# Redesigning a nanobody against a nuclear transport factor 2 family protein

Our target was a nuclear transport factor 2 family protein from Sphaerisporangium.

The target sequence, possibly one domain of the protein: MDVIERYFQVAQRQDHEGVAACFSEDGVVVDEGRAYRGRPEIQGWREATAGTWTYTVTVLDTEHLGGQEYKAHTLVRGDFPGGEVKLTFRFTLRDGLIARLHIGEQP

The starting nanobody, numbered sequentially rather than by an antibody scheme: DVQLVESGGGLVQPGGSLRLSCAASGDISSIAILGWYRQAPGKQRELVATISNTGYRNYADSVKGRFTISRDNAKNTVYLQMNSLRPEDTAVYYCNAMKFYLNRPPTFYWGQGTLVTVSS

Computed backbone of the complex, before any changes:
């Protein structure tokens, strides 16, 4: 089971420590100009998110962008207005862990 | 930034139809959810319809089967087709854009509104 699959699996069951463990020790999540660096900050980022919406994430497909870069196209359904959105997750891997994750909306 | 300008409001008879348009400036394709809200005199603003970046549409129960939301990315325009209008549909209609985030509260953009009056 690759680390990208594991990320979505543990994220879905709200295992915030498990999410942080998918990252390298110096791993980074980048979200709209904010960086969360290292596993403690990443875990805190996930814990804050869980308080906002109840949602599920379905991976529609994954693209290999070259090198250690991957993109997952996802469908998010939840209790936010509109109930459904697409989001793109961009992963940079290093030594079998996530070194960087960028979450953004597709243009 | 996104700016939204509504048009197409007016006076219409019960049972009539009206099409609202919302012209957007900026990059509307980056907006995850577009919607129409309305506010009748003395009432709170309420959701009417949304359309997501998947094309999924959602409607308030009071307008299901009568209103249709649509989106034309090439024209940066969101529409609300309103059929079988009733006096209780009288309100100021607002276009709304929502920039969605998983890990923080969304950002909302609002238009100035367009008045729809349904009266004989």
């Amino acid at each position: 089971m690759d680390v990208i699959e594991r990320y979505f699996q543990v994220a879905q069951r709200q295992d915030h420590e498990g999410v942080a463990a998918c990252f390298s020790e110096d791993g980074v999540v980048v979200d709209e100009g904010r960086a969360y660096r290292g596993r403690p900050e990443i875990q805190g980022w996930r814990e804050a998110t869980a308080g906002t919406w109840t949602y599920t994430v379905t991976v529609l497909d994954t693209e290999h962008l070259g090198g250690q870069e991957y993109k997952a196209h996802t469908l998010v359904r939840g209790d936010f207005p509109g109930g459904e959105v697409k989001l793109t997750f961009r992963f940079t891997l290093r030594d079998g862990l996530i070194a960087r994750l960028h979450i953004g909306e597709q243009p | 930034d996104v700016q939204l300008v509504e048009s197409g409001g007016g006076l219409v008879q019960p049972g009539g139809s009206l099409r609202l348009s919302c012209a957007a400036s900026g990059d509307i394709s980056s907006i995850a959810i577009l919607g129409w809200y309305r506010q009748a005199p003395g009432k709170q603003r309420e959701l009417v319809a949304t359309i997501s970046n998947t094309g999924y549409r959602n409607y308030a129960d009071s307008v299901k089967g009568r209103f249709t939301i649509s989106r034309d990315n090439a024209k940066n325009t969101v529409y609300l087709q309103m059929n079988s209008l009733r006096p209780e549909d009288t309100a100021v209609y607002y276009c709304n854009a929502m920039k969605f985030y998983l890990n923080r509260p969304p950002t909302f953009y609002w238009g100035q509104g367009t008045l729809v009056t349904v009266s004989s």

All structures and binding effects here are model predictions, and experiments might show something different.

## Step 1: I33L

We began in the binder's CDR1 with I33L. Ile33 rested against the target's Phe80 and Gly82, in a loop, and Val85, on the strand that follows. With this mutation engineered in, the target was predicted to find the binder an essentially unchanged partner, so the starting design remained the current lead.

Leucine touched the target's Pro81 and Gly82 instead, while the binder's Asn53 picked up Val85. The binder's Ser52 lost its hydrogen bond to the target's Glu84 backbone, at no evident net cost. Apparently either branched hydrophobic side chain could serve here.

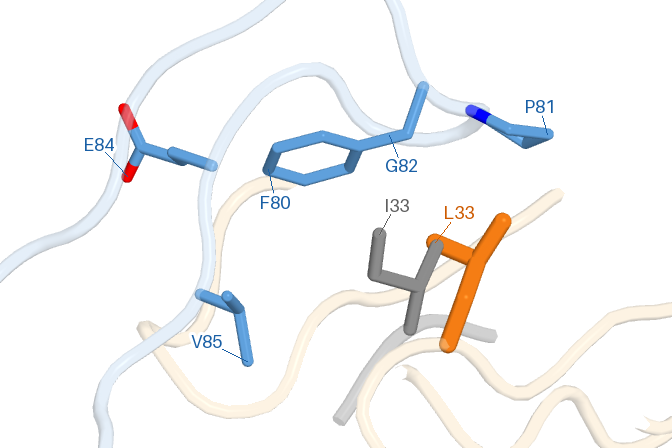
I33L near the target's Phe80, Pro81, Gly82 and Val85, with the old side chain gray, the new one orange and target residues blue. Throughout, dashed lines are the polar contacts of just the one model drawn; some don't hold up in repeat predictions, and the text doesn't count them.

## Step 2: A32H

Next door, A32H replaced a CDR1 alanine whose methyl group touched the target's Val85. The prediction classed this mutant as strongly affinity-enhancing, and it became the current lead.

Histidine kept Val85 and also reached the target's Leu87. Over in CDR3, the binder's Arg104 gained a hydrogen bond to the target's Glu32 backbone, and its Phe108 met the target's Pro81. The ring probably covered hydrophobic strand surface that alanine had been too small to reach.

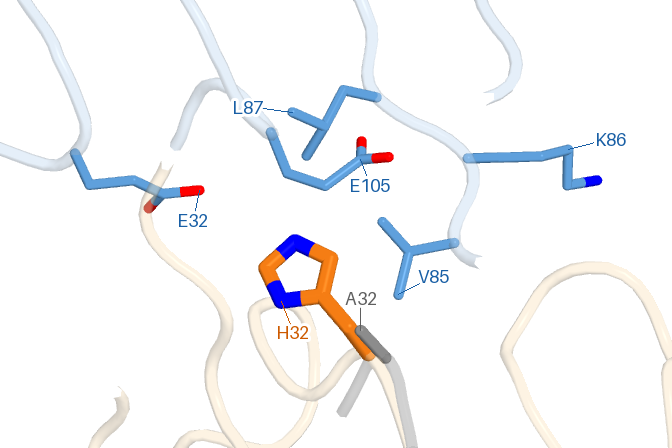
A32H beside the target's Glu32, Val85, Lys86 and Leu87.

## Step 3: N103G

N103G removed a CDR3 side chain that lay against the target's helical residues Trp45, Ala48 and Thr49. With N103G, the modelled binder held the target about as firmly as the current lead did, and the mutation was set aside.

The side-chain contacts with the helix were gone, but the backbones of the binder's Gly103 and Leu102 now hydrogen-bonded to the target's Asp31. The binder's Arg104 lost its bond to the target's Glu32 backbone, and its His32 gained one to that glutamate. The gains and losses may simply have cancelled.

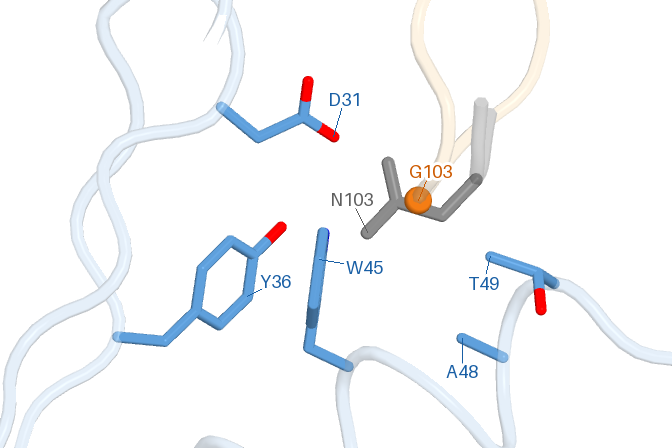
N103G among the target's Asp31, Trp45, Ala48 and Thr49.

## Step 4: N53Y

In CDR2, N53Y replaced an asparagine that both leaned on the target's Lys86 and hydrogen-bonded to its backbone. This variant's predicted affinity fell far below that of the current lead, so Asn53 stayed.

Tyrosine kept the hydrogen bond but not the packing. Its neighbors on the binder suffered too: Ser52 and Thr54 both let go of the target's Glu84. A bulky ring plausibly disturbed the close fit of CDR2 along this strand.

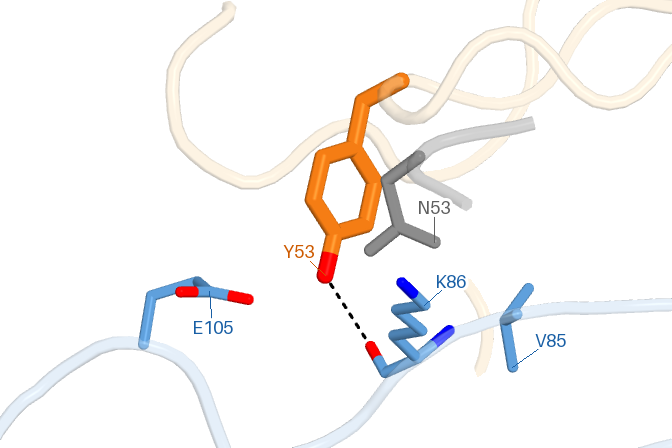
N53Y near the target's Val85, Lys86 and Glu105.

## Step 5: N53R

N53R put a long, positively charged side chain in place of that same asparagine against the target's Lys86. The computed verdict was a probable impairment, and the current lead stood.

Arginine found no lasting partner on the target. The binder's Ser52 again lost its bond to Glu84, and its His32 came away from the target's Val85 and Leu87, though it bonded to Glu32. As with tyrosine, the likely trouble was a poor fit where asparagine had sat snugly.

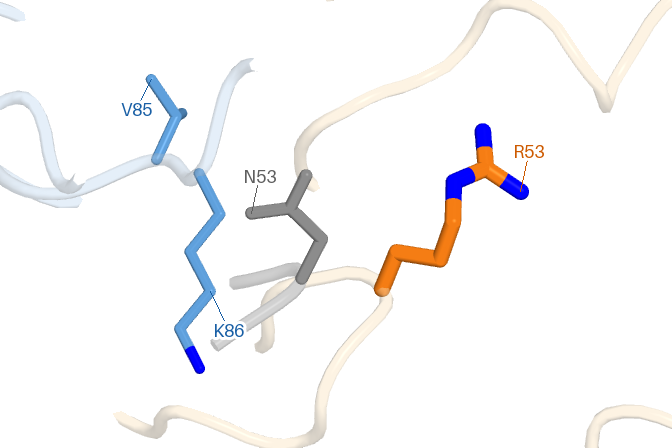
N53R beside the target's Val85 and Lys86.

## Step 6: L102G

Back in CDR3, L102G removed a leucine nestled among the target's Tyr55, Leu87 and Ile103. When this mutation was made, predicted binding went down sharply, and it was not kept.

The variant could not be placed on the target with confidence, so there were no new contacts to interpret. My inference is that leucine anchored the loop in a hydrophobic pocket, which glycine had nothing to fill.

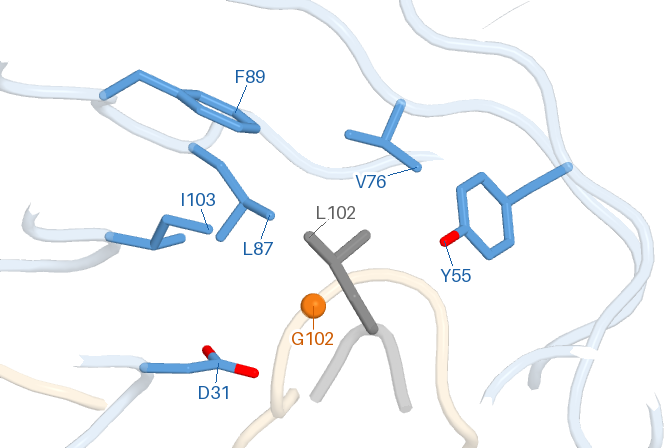
L102G, with the variant laid onto the earlier design's pose, among the target's Tyr55, Leu87, Phe89 and Ile103.

## Step 7: T54D

T54D changed a CDR2 threonine that hydrogen-bonded to the target's Glu84 and lay along Glu84, Val85 and Lys86. With aspartate engineered in, the target was expected to find the binder much the same partner, and the current lead was retained.

Aspartate still touched Glu84 and Lys86, but it gave up the hydrogen bond and brought negative charge close to Glu84. You might have expected a penalty from those contacts. Perhaps keeping the side chain short mattered more than its charge.

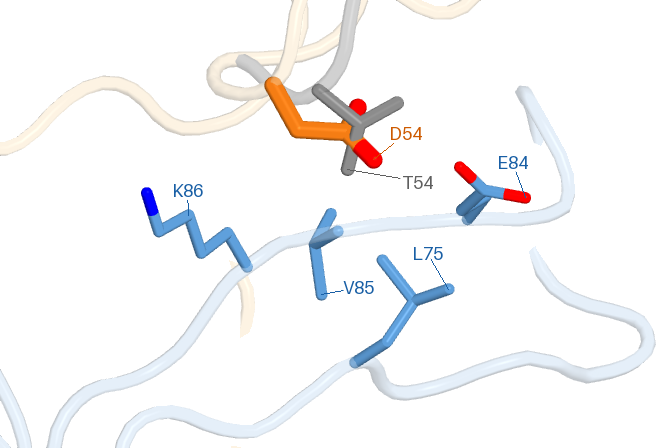
T54D next to the target's Leu75, Glu84, Val85 and Lys86.

## Step 8: T54M

T54M exchanged the same threonine, with its hold on the target's Glu84 through Lys86, for a longer, nonpolar side chain. This mutant was classed as affinity-reducing in the prediction and went no further.

Methionine touched only Lys86, and the binder's Ser52 lost its bond to the Glu84 backbone. Aspartate had also lacked threonine's hydrogen bond, so the extra length seemed the more likely problem.

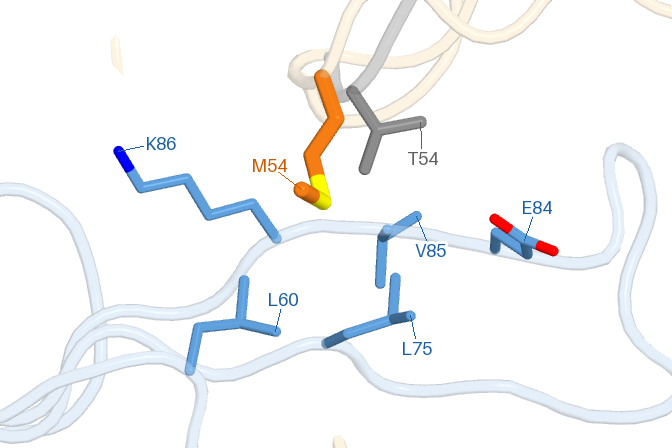
T54M near the target's Leu75, Glu84, Val85 and Lys86.

## Step 9: T54K

T54K placed a positive charge where the binder's threonine had bonded to the target's acidic Glu84. With T54K, the binder was predicted to hold the target far less firmly, so threonine remained.

Lysine did form a salt bridge, but with the target's Glu105, and it touched Lys86. Meanwhile the binder's Ser52 and Asn53 lost their bonds to the target backbone, and its Ile33 left the target's Gly82. Again a long side chain appeared to unseat CDR2, and a new salt bridge did not make up for that.

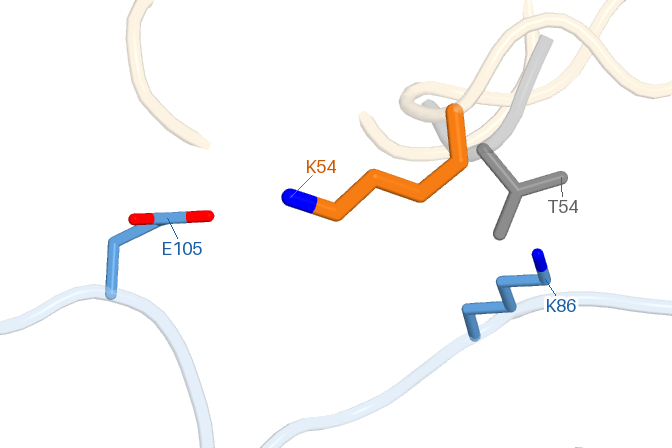
T54K, with the old binder laid onto the new pose, near the target's Lys86 and Glu105.

## Step 10: N103R

N103R lengthened the CDR3 residue that rested on the target's Trp45, Ala48 and Thr49. The variant's computed affinity roughly matched that of the current lead, which stayed in place.

Arginine lay against the target's Trp45 and Arg46 and hydrogen-bonded to Tyr55 and the Arg46 backbone. Repulsion from Arg46 may have offset those bonds. Since glycine had scarcely mattered either, this position looked permissive.

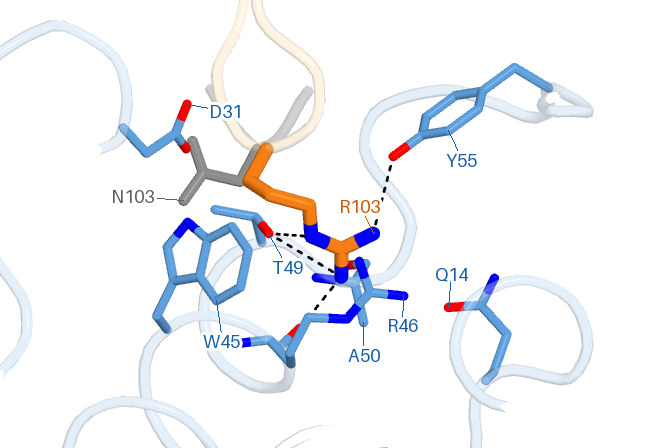
N103R among the target's Trp45, Arg46, Thr49 and Tyr55.

## Step 11: F100H

F100H altered a CDR3 phenylalanine surrounded by the target's Trp53, Val76, Phe80, Val85 and Leu87. The prediction pointed to a probable impairment, and a large one, so Phe100 was kept.

No trustworthy arrangement of the complex emerged, which left the explanation tentative. Histidine is aromatic too, but smaller and more polar, and burying its nitrogens among such hydrophobic neighbors was probably costly.

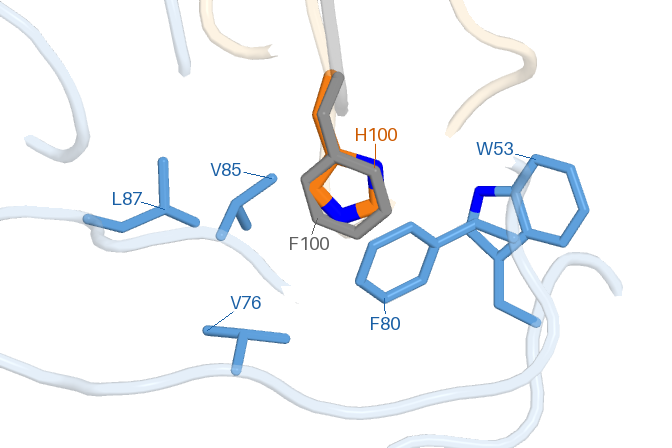
F100H amid the target's Trp53, Val76, Phe80, Val85 and Leu87.

## Step 12: Y56F

Y56F took the hydroxyl off a CDR2 tyrosine that lay against the target's Glu84. When this mutation was made, predicted binding stayed about where it was, and so did the current lead.

Phenylalanine made the same contact with Glu84. The hydroxyl apparently had been contributing little.

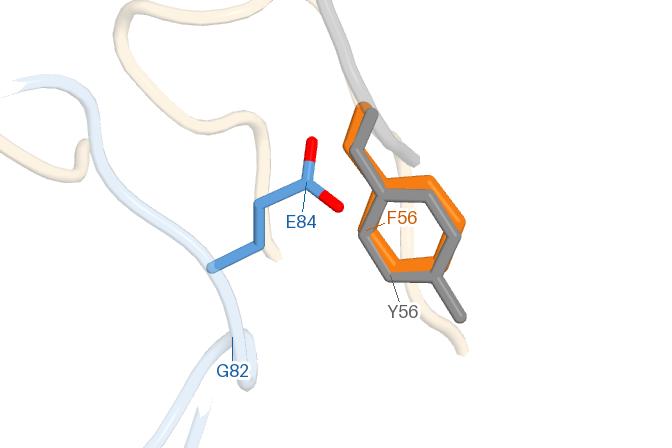
Y56F beside the target's Gly82 and Glu84.

## Step 13: Y56R

Y56R replaced that ring against the target's Glu84 with a flexible, positively charged side chain. With arginine engineered in, the target was predicted to find the binder a tighter partner. This design, carrying A32H and Y56R, became the current lead.

Arginine preserved the packing and added a salt bridge to Glu84, while the binder's Asn58 gained a hydrogen bond to the target's Gly82 backbone. Those gains presumably outweighed the like charge of the target's nearby Arg77. Compare lysine at binder position 54: a positive charge seemed useful only where it could reach its partner without disturbing the loop.

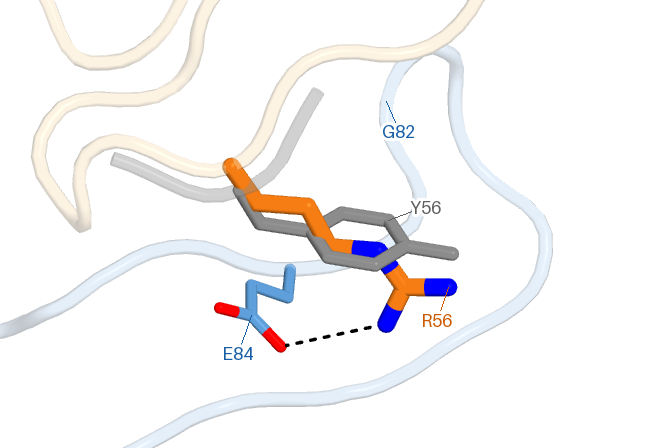
Y56R beside the target's Gly82 and Glu84.

## Step 14: N103G and R104G

Here two CDR3 mutations, N103G and R104G, came together. The binder's Asn103 had touched the target's Trp45 and Thr49. Its Arg104 had hydrogen-bonded to the backbone of the target's Asp31 and Glu32 while pressing against the like-charged Arg34. The double mutant was classed as affinity-enhancing in the prediction and became the current lead.

The binder's Gly103 bonded through its backbone to Asp31, and Gly104 only grazed Arg34, Ala48 and Thr49. The binder's Tyr101 and His32 gained packing against the target's Asp31 and Glu32, respectively. Its Lys99 traded a salt bridge with Glu32 for a bond to that residue's backbone, and its Leu102 left the target's Leu87.

Relief of repulsion from Arg34 and a more pliable loop could both have helped. N103G alone had made little difference on an earlier lead, but R104G was never tried alone, so the credit belonged to the pair.

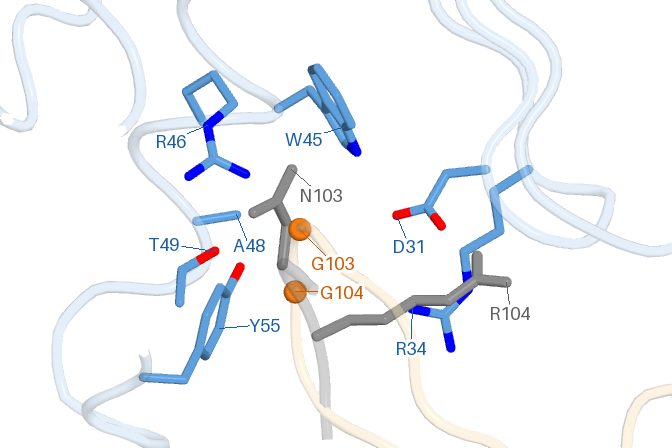
N103G and R104G near the target's Asp31, Arg34, Trp45, Ala48 and Thr49.

## Step 15: N53S

N53S shortened the CDR2 asparagine that lay against the target's Lys86 and bonded to its backbone. With N53S, the modelled binder held the target much less firmly, and the current lead was unchanged.

Serine hydrogen-bonded to the target's Glu105 and abandoned Lys86. The binder's His32 lost the target's Leu87, and its Ser52 lost the bond to Glu84. Bulk alone, then, could not explain this position. Of the residues tried, only asparagine combined packing and hydrogen bonding at Lys86, which may have kept its neighbors aligned.

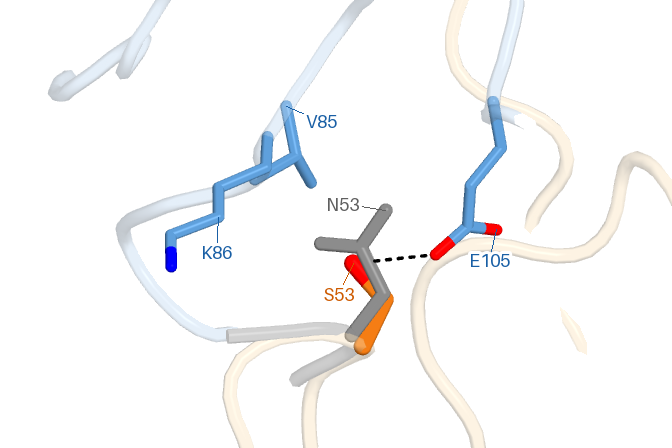
N53S near the target's Val85, Lys86 and Glu105.

## Step 16: G104A

G104A added a methyl group to the CDR3 glycine that skimmed the target's Arg34, Ala48 and Thr49. This variant's predicted affinity was about level with that of the current lead, so glycine stayed.

Alanine only brushed the target's Asp31 and Arg34. The binder's Leu102 regained the target's Leu87, while its Pro105 lost a backbone hydrogen bond to Arg34. Glycine's special flexibility did not seem essential here, as another small, uncharged residue did about as well.

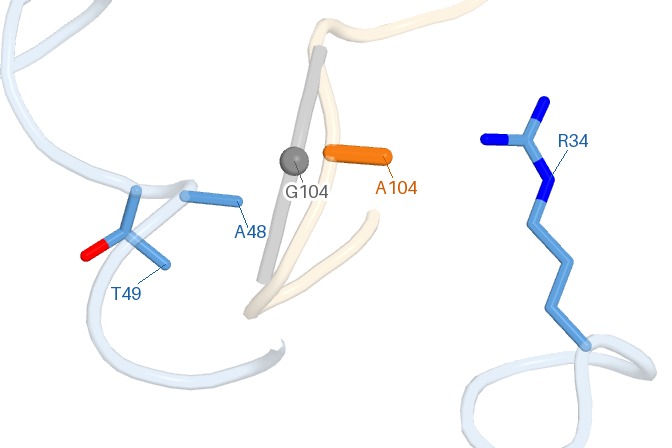
G104A near the target's Arg34, Ala48 and Thr49.

## What the target wants from a binder

The best design overall came from step 14 and carried A32H, Y56R, N103G and R104G. It was predicted to bind far better than the start, with a confidently modelled interface.

Its sequence: DVQLVESGGGLVQPGGSLRLSCAASGDISSIHILGWYRQAPGKQRELVATISNTGRRNYADSVKGRFTISRDNAKNTVYLQMNSLRPEDTAVYYCNAMKFYLGGPPTFYWGQGTLVTVSS

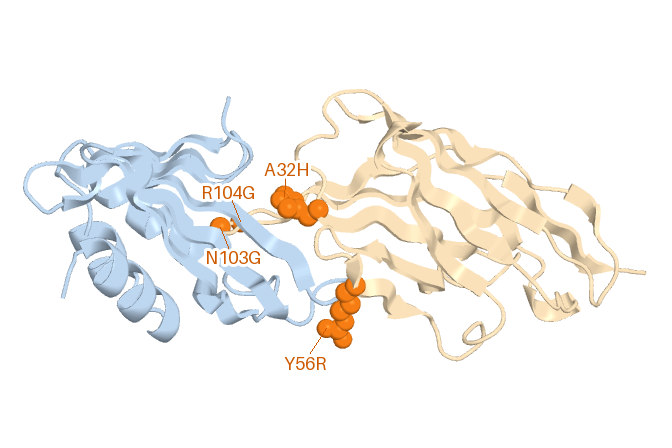
The whole final complex, with the target pale blue, the binder pale orange and the side chains that differ from the start as orange spheres.

The predictions favored hydrophobic anchors in the binder's CDR3: Phe100 against the target's Val76, Phe80, Val85 and Leu87, and Leu102 against its Trp45, Tyr55, Phe89 and Ile103. In CDR1, they preferred histidine to alanine at position 32, reaching the target's Val85 and Leu87, and accepted isoleucine or leucine at 33.

Along the target's strand from Glu84 to Lys86, they favored a close-fitting CDR2, with asparagine at binder position 53, a short threonine or aspartate at 54, and arginine at 56 to pair with Glu84. Near the target's Asp31 and Arg34, they favored glycine at binder position 103 together with a small, uncharged residue at 104.

The changes to avoid, by these predictions, were making the anchor at 100 more polar, stripping the one at 102, replacing Asn53, and putting a long side chain at 54, even one that forms a salt bridge.